Shaping a nanobody against a Moritella DUF3297 family protein

The starting design was a 123-residue nanobody that lay side-on against a DUF3297 family protein from Moritella, using its framework and two binding loops, CDR2 and CDR3. All structures and outcomes described here were computed, not measured.

Target sequence: MNDTTSKPALPDHLSGNPRSPHHDEAVFQFDIGIMLNGKERFDVEEYCISEGWVKVPSHKALDRRGQPLMMTMKGKVEAFYK

Starting nanobody: QVQLQESGGGLVQAGGSLRLSCAASGQTSSIKYMGWFRQAPGKEREFVALINLGDGIEYYADSVQGRFTISRDNAETTVYLQMNSLKPEDTAVYYCAAAEEFDTDYPDDMDYWGQGTQVTVSS

The two are predicted to dock like this:
């Protein structure tokens, strides 16, 4: 019997953007931590464990369209509940 | 002081590939990040890719992710940019850059810059 009150498994691909097909409201009821190459990051907007990347925004720099510069950082990704 | 020397630029048709190289010389022991920026005529210089020489984390601007790959030579302070599926909008002078620290909020705040190499992608 599945216990629906327990924390759901963290997905392989997760986005903090509610409009993304990779958004999952059930997991965001809990605090989530992200590690990249063994170091925790606090600025991750999206991750994919199997592909080995996270996406982080620049808070100051803009892209050529005037939007926040988004960077893909590649490495070993781990996600966990805090 | 650190000197950076780019090579590998040129003219290529859309859909083609190029590989850029950047060799660092001088007092390179404090360099922890190396990478690439580009500047097209009439536009501001923009971040392209960077690698942390210590932990190997690669950073890519979203506009090149999946098409460009940064790599390094472990025996030398040299980085490479493999550019695939090139588009006319990739036309720019490509600059190698290096730094002791990297801040994603100020990506072009690098300590050392190369002279640049021209990449031209024709339709």
């Amino acid at each position: 019997m599945n216990d629906t009150t327990s924390k759901p498994a963290l997905p392989d691909h997760l986005s903090g953007n509610p409009r993304s097909p990779h958004h999952d409201e059930a997991v965001f009821q809990f605090d989530i931590g992200i590690m990249l190459n063994g170091k925790e990051r606090f600025d991750v907007e999206e991750y994919c464990i199997s592909e080995g990347w996270v996406k982080v925004p620049s808070h100051k720099a803009l892209d050529r369209r005037g939007q926040p510069l988004m960077m893909t950082m590649k490495g070993k990704v781990e996600a966990f509940y805090k | 002081q650190v000197q950076l020397q780019e090579s590998g630029g040129g003219l290529v048709q859309a859909g083609g590939s190029l590989r850029l190289s950047c060799a660092a010389s001088g007092q390179t022991s404090s360099i922890k990040y190396m990478g690439w920026f580009r500047q097209a005529p009439g536009k501001e210089r923009e971040f392209v890719a960077l690698i942390n020489l210590g932990d190997g984390i690669e950073y890519y601007a979203d506009s090149v992710q999946g098409r460009f790959t940064i790599s390094r030579d472990n025996a030398e302070t040299t980085v490479y940019l493999q550019m695939n599926s090139l588009k006319p909008e990739d036309t720019a002078v490509y600059y190698c850059a290096a730094a002791e620290e990297f801040d994603t909020d100020y990506p072009d705040d690098m300590d050392y810059w190369g002279q640049g190499t021209q990449v031209t992608v024709s339709s």

Numbering runs sequentially along each chain, not by an antibody scheme. Binder Glu58, Tyr60 and Asp62 paired backbone to backbone with target Lys74, Thr72 and Met70, respectively. On that same target strand, Met71 lay against binder Phe47, Phe102, Thr104 and Pro107, and Met73 against binder Ile57 and Tyr59. In CDR3, Asp105 and Tyr106 met the target loop carrying His59 and Lys60. Framework Glu46 and Asp62 formed salt bridges with target Arg64 and Lys55.

Each nanobody mutant was built from, and compared with, the best design so far, called the reference.

Predicted affinity after p.Glu58Leu/p.Asp105Gly/p.Tyr106Leu was far lower, and the starting design remained the reference. Binder Asp105 had hydrogen-bonded to target His59, and Tyr106 had rested against target Lys60. Glycine offers no side-chain acceptor and leucine no flat ring, so the hold on this loop may have weakened. The mutant could not be placed reliably, leaving its own contacts unknown.

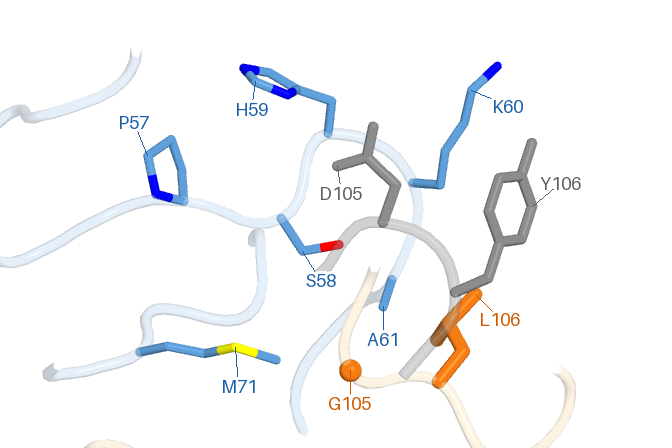
Mutations p.Asp105Gly/p.Tyr106Leu laid onto the reference pose near target His59 and Lys60, with old side chains gray, new ones orange and target residues blue. Throughout, dashed lines are the polar contacts of just the one model drawn; the text follows the consensus of the predictions, so the two can differ.

The next mutant, p.Ile57Val/p.Glu58Leu/p.Thr104Pro, was predicted to enhance binding and became the reference. Binder Val57 still touched target Leu36 and Asn37 but no longer reached Met73. Binder Leu58 kept the backbone bond to target Lys74, while Pro104 kept both a backbone bond to target Ser58 and contact with Met71. Elsewhere, binder Asp62 and Tyr106 gained hydrogen bonds to target Thr72 and Lys60, although binder Pro107 left target Met71. Proline restricts the backbone and may have steadied CDR3, but none of the mutations could be credited separately.

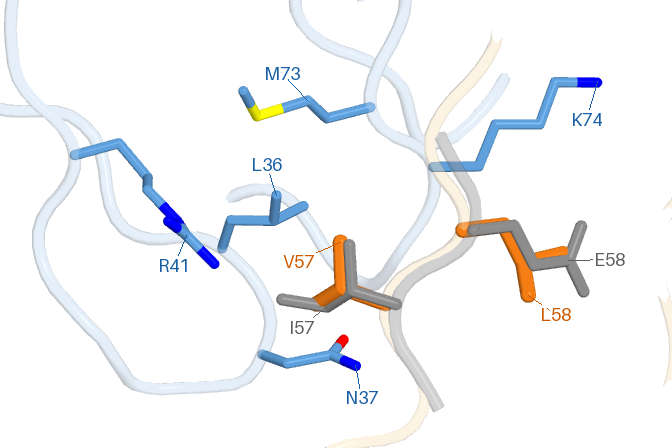
Mutations p.Ile57Val/p.Glu58Leu beside target Leu36, Asn37, Met73 and Lys74.

Placed in this reference, p.Tyr59Arg/p.Asp105Asn/p.Tyr106Asp appeared highly unfavorable to modelled binding. Binder Tyr59 had covered target Met73 and hydrogen-bonded to Arg41, so arginine there risked repulsion between positive charges. The other mutations removed a charge and a ring from beside target Lys60. Without a dependable model of the complex, these explanations remained conjecture.

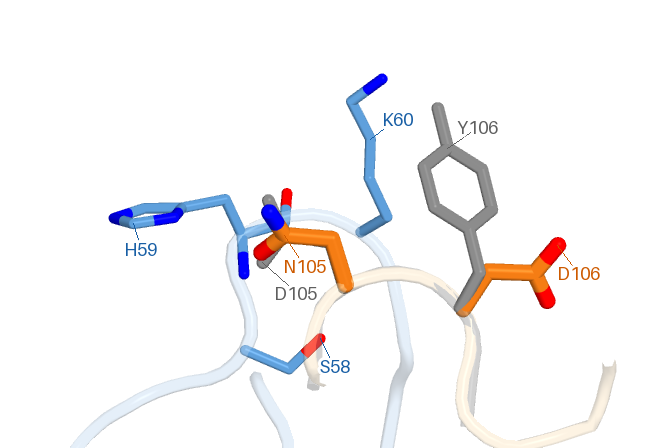
Mutations p.Asp105Asn/p.Tyr106Asp overlaid on the reference pose at target Ser58, His59 and Lys60.

Computed affinity following p.Pro104Leu/p.Tyr106Arg/p.Pro107Arg fell steeply, and no clear binding mode emerged. Binder Pro104 and Pro107 had sat against target Met71 and Ala61. Losing both prolines may have loosened CDR3, while the arginines would have brought positive charge toward target Lys60.

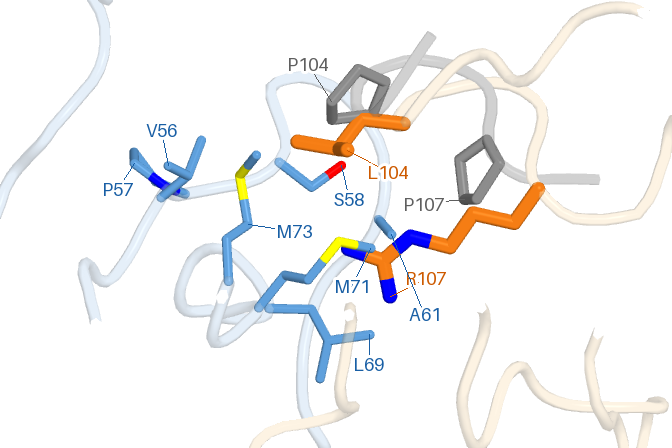
Mutations p.Pro104Leu/p.Pro107Arg with target Ser58, Ala61 and Met71.

For p.Val57Ile/p.Leu58Glu/p.Met110Tyr, the prediction was greatly reduced binding. Two mutations restored starting residues near target Leu36 and Lys74, and the third replaced binder Met110, which had made no lasting target contact. A bulky tyrosine might have disturbed CDR3 from within, but the mutant's placement was uncertain and the contacts did not explain the loss.

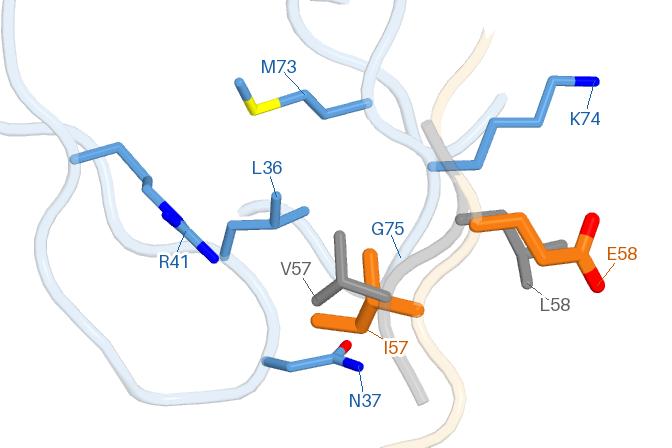
Mutations p.Val57Ile/p.Leu58Glu superimposed on the reference pose near target Leu36, Asn37 and Lys74.

The combination p.Asp55Asn/p.Gly56Ser/p.Tyr106Arg seemed very harmful to predicted binding and yielded no credible complex. Binder Asp55 had made a backbone hydrogen bond with target Asn37, which binder Gly56 only grazed. Serine may have strained a turn suited to glycine, and arginine at binder position 106 again risked repelling target Lys60.

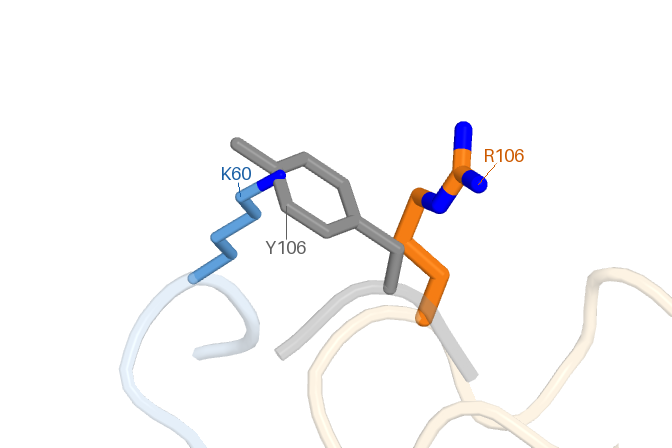
Mutation p.Tyr106Arg with target Lys60.

Modelled affinity after p.Phe102Met/p.Pro104Leu turned out much lower, with no settled orientation on the target. Both replaced residues had leaned on target Met71. Their replacements were also hydrophobic but more flexible, suggesting that this patch depended on shape or rigidity as well as nonpolar surface.

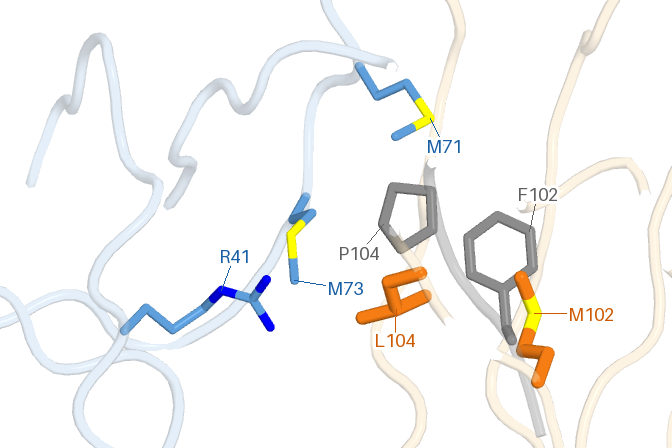
Mutations p.Phe102Met/p.Pro104Leu with target Arg41, Met71 and Met73.

The mutant p.Val57Asn/p.Asp105Glu/p.Pro107Ile was predicted to bind far more weakly. It put a polar amide where binder Val57 had met target Leu36, lengthened the acid facing target His59, and removed the proline beside target Ala61. Glutamate preserves charge but shifts its position, which could spoil hydrogen-bond geometry. No trustworthy structure was available to check this.

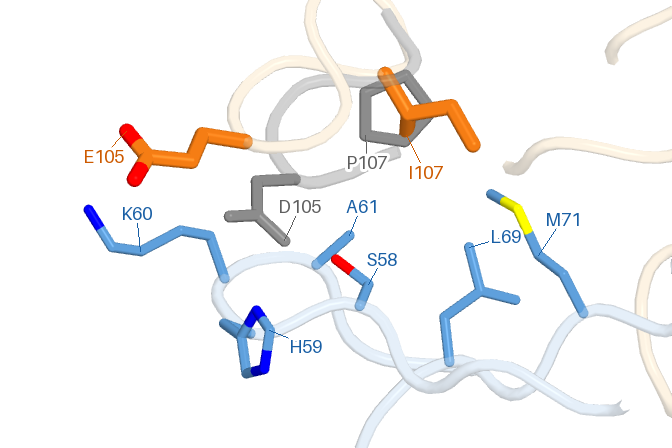
Mutations p.Asp105Glu/p.Pro107Ile laid onto the reference pose near target His59, Lys60 and Ala61.

Introduced into the reference, p.Leu58Phe/p.Phe102Tyr/p.Asp105Asn was strongly unfavorable to computed binding and left the docking unresolved. Binder Leu58 had held target Lys74 through its backbone, which phenylalanine could in principle also do. Suspicion therefore fell more on the hydroxyl added near target Met71 and the charge removed near target His59 and Lys60.

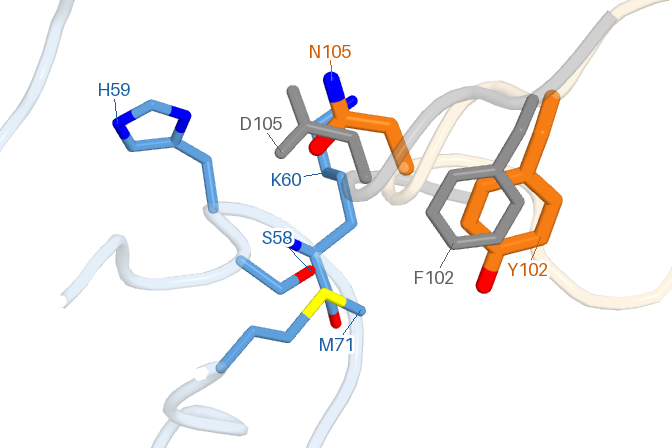
Mutations p.Phe102Tyr/p.Asp105Asn overlaid on the reference pose beside target His59, Lys60 and Met71.

Expected affinity following p.Pro104Gly/p.Asp105Ser dropped sharply, and the complex was poorly defined. Glycine would have freed the backbone and removed the ring that touched target Met71. Serine, short and neutral, may have been unable to reproduce the aspartate's bonds to target His59.

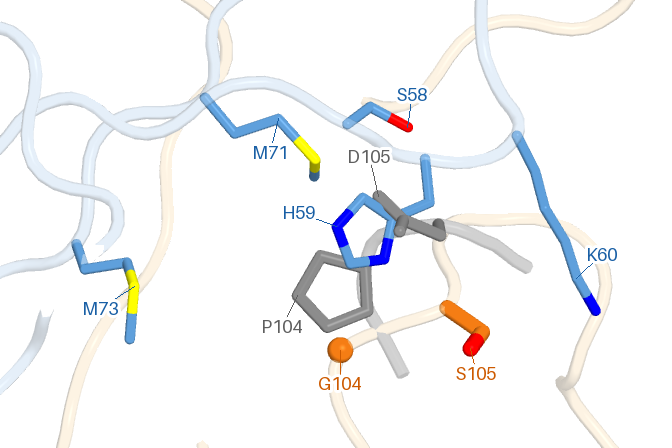
Mutations p.Pro104Gly/p.Asp105Ser with target Ser58, His59, Lys60 and Met71.

The prediction for p.Leu58Val/p.Pro104Phe was a large loss of binding, without a reliable bound structure. Phenylalanine may have been too big for the place proline occupied by target Ser58 and Met71. A cost from valine at the backbone pairing with target Lys74 could not be excluded.

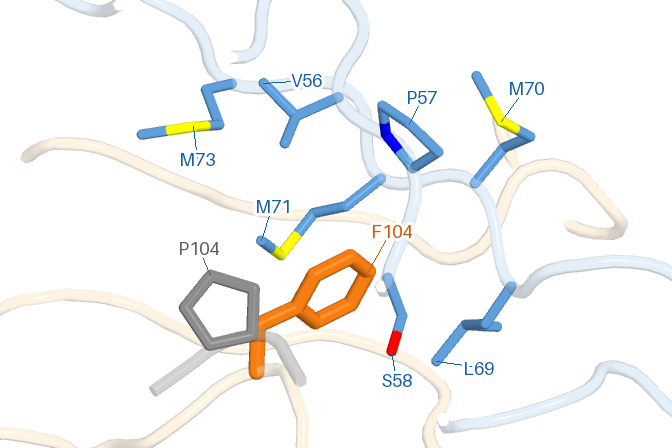
Mutation p.Pro104Phe with target Val56, Ser58, Met71 and Met73.

The pair p.Phe102Tyr/p.Asp105Asn appeared severely detrimental to modelled binding and gave no convincing fit. These mutations had been tried with p.Leu58Phe, and now proved sufficient for a large loss without it. Both look conservative, yet a hydroxyl beside hydrophobic target Met71, a neutral amide beside target His59 and Lys60, or the two together were apparently too disruptive.

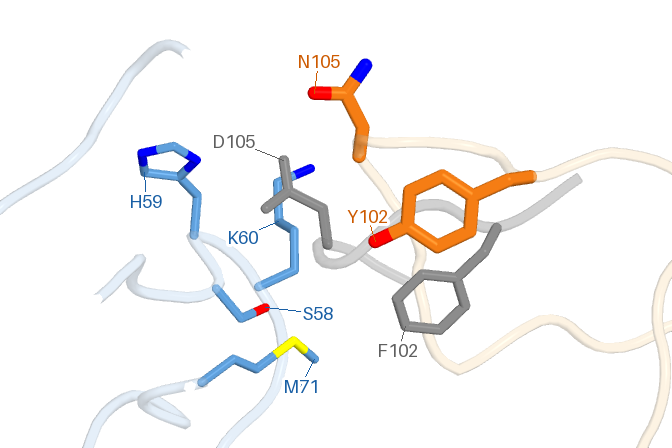
Mutations p.Phe102Tyr/p.Asp105Asn superimposed on the reference pose at target Ser58, His59, Lys60 and Met71.

Predicted affinity after p.Leu58Met/p.Phe102Leu/p.Asp105Ser was much lower. Besides changing the residue paired with target Lys74, this mutant gave up the aromatic ring on target Met71 and the carboxylate at target His59. Those losses were plausible causes, although its new contacts could not be established.

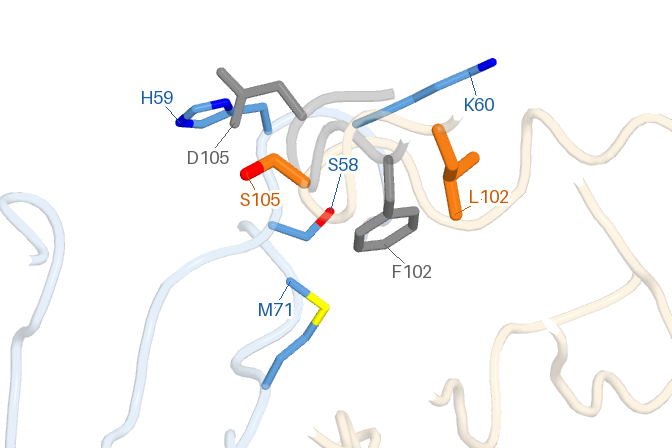
Mutations p.Phe102Leu/p.Asp105Ser with target His59, Lys60 and Met71.

The mutant p.Tyr59Leu/p.Asp108Leu was computed to improve binding and became the reference. Binder Leu59 stayed against target Met73 but lost the tyrosine's hydrogen bond to target Arg41, suggesting that nonpolar contact was the more useful role here. Binder Asp62 gained a bond to the backbone of target Thr72. Neither residue at binder position 108 touched the target consistently, so any contribution from it was presumably indirect.

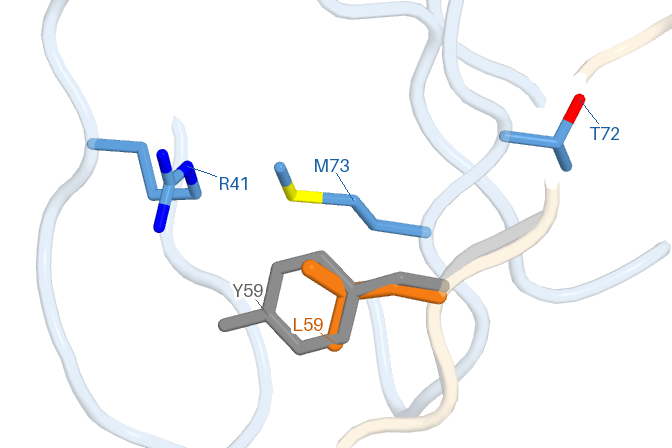
Mutation p.Tyr59Leu beside target Arg41, Thr72 and Met73.

In the new reference, p.Val57Ile/p.Leu58Glu/p.Pro104Thr seemed unfavorable to predicted binding and was not retained. The restored starting residues kept the local contacts, and binder Glu58 even added packing against target Lys74. However, binder Phe102 lost contact with target Met71, and binder Asp62 lost its bond to the backbone of target Thr72. The benefit of the valine, leucine and proline together may thus have lain in positioning their neighbors.

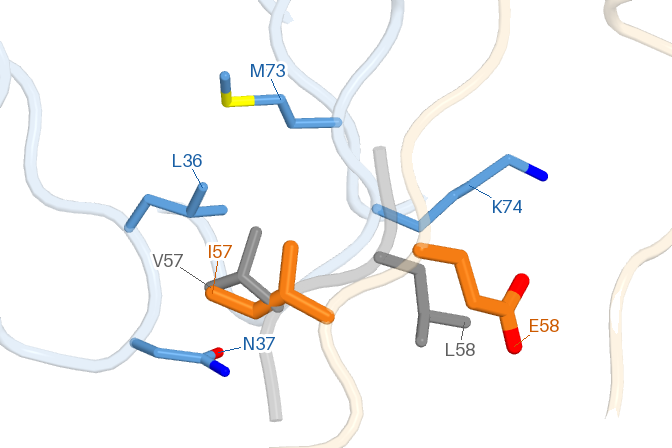
Mutations p.Val57Ile/p.Leu58Glu beside target Leu36, Asn37, Met73 and Lys74.

Computed affinity following p.Leu59Ile/p.Tyr106Trp turned out higher, making this mutant the reference. Binder Ile59 reached target Met71 as well as Met73, and its branched side chain is of a kind that suits strands. Binder Trp106 lay against target Lys60 without the tyrosine's hydrogen bond, consistent with a broad ring mattering more than a hydroxyl. Binder Asp55 and Pro104 also gained packing against target Asn37 and Val56. Either mutation, or both, could have supplied the gain.

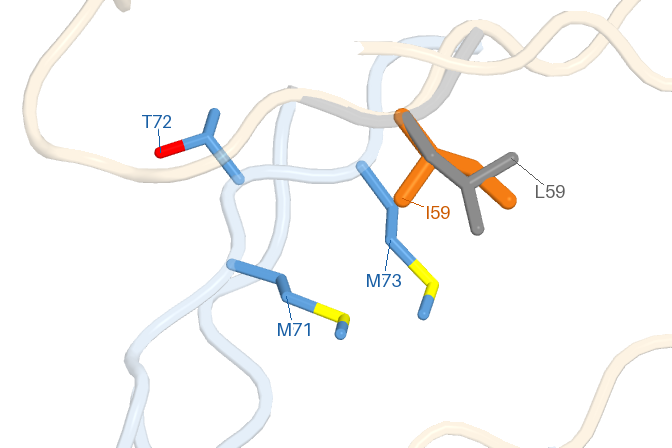
Mutation p.Leu59Ile beside target Met71, Thr72 and Met73.

For p.Val57Leu/p.Asp105Ile, the prediction was greatly reduced binding, and the reference stood. Binder Ile105 still touched target His59 but lost the hydrogen bond to its backbone and the contact with target Lys60. Binder Leu57 traded target Asn37 for Met73, and binder Asp55 exchanged its backbone bond to target Asn37 for another hydrogen bond to that residue. Binder Pro104 and Pro107 gained contacts with target Met73 and Met71, but extra nonpolar packing apparently could not replace the lost polar anchoring.

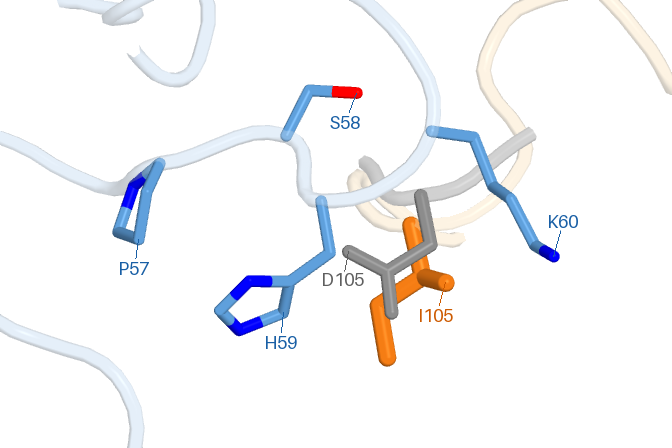
Mutation p.Asp105Ile beside target Pro57, Ser58, His59 and Lys60.

The best design overall carried p.Ile57Val/p.Glu58Leu/p.Tyr59Ile/p.Thr104Pro/p.Tyr106Trp/p.Asp108Leu. Its interface was modelled with confidence, and its predicted binding was far better than that of the start.

Final nanobody: QVQLQESGGGLVQAGGSLRLSCAASGQTSSIKYMGWFRQAPGKEREFVALINLGDGVLIYADSVQGRFTISRDNAETTVYLQMNSLKPEDTAVYYCAAAEEFDPDWPLDMDYWGQGTQVTVSS

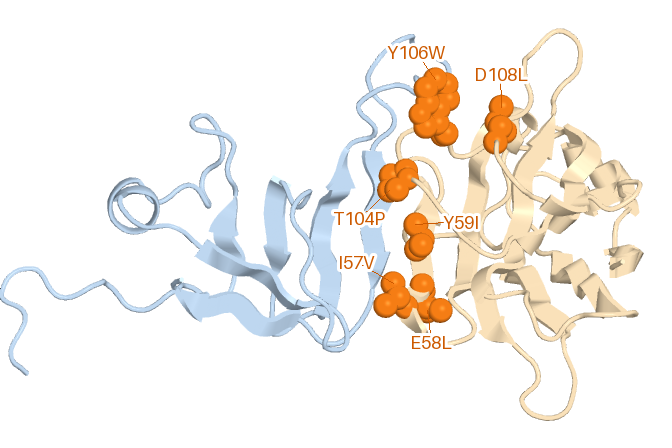
The final complex, with the target pale blue, the binder pale orange and side chains that differ from the start as orange spheres.

The predictions favored a binder that paired its backbone at positions 58, 60 and 62 with the target strand from Met70 to Lys74, and covered target Met71 and Met73 with well-fitted hydrophobic groups. Binder Phe47, Ile59, Phe102 and Pro104 provided that cover, with the small Val57 beside target Leu36. At the target's His59 and Lys60, they favored aspartate at binder position 105 and an aromatic ring at 106, followed by Pro107. Binder Glu46 and Asp62 supplied salt bridges, although neither was varied.

The predictions disfavored mutants that replaced binder Asp105, even conservatively, or that replaced Phe102 or Pro107. The same held for glycine or a bulky residue at 104, and for leucine, aspartate or arginine at 106. Because every mutant combined mutations, these preferences were inferences, but together they favored refining the hydrophobic fit along the target strand while preserving the shape and the acidic anchor of CDR3.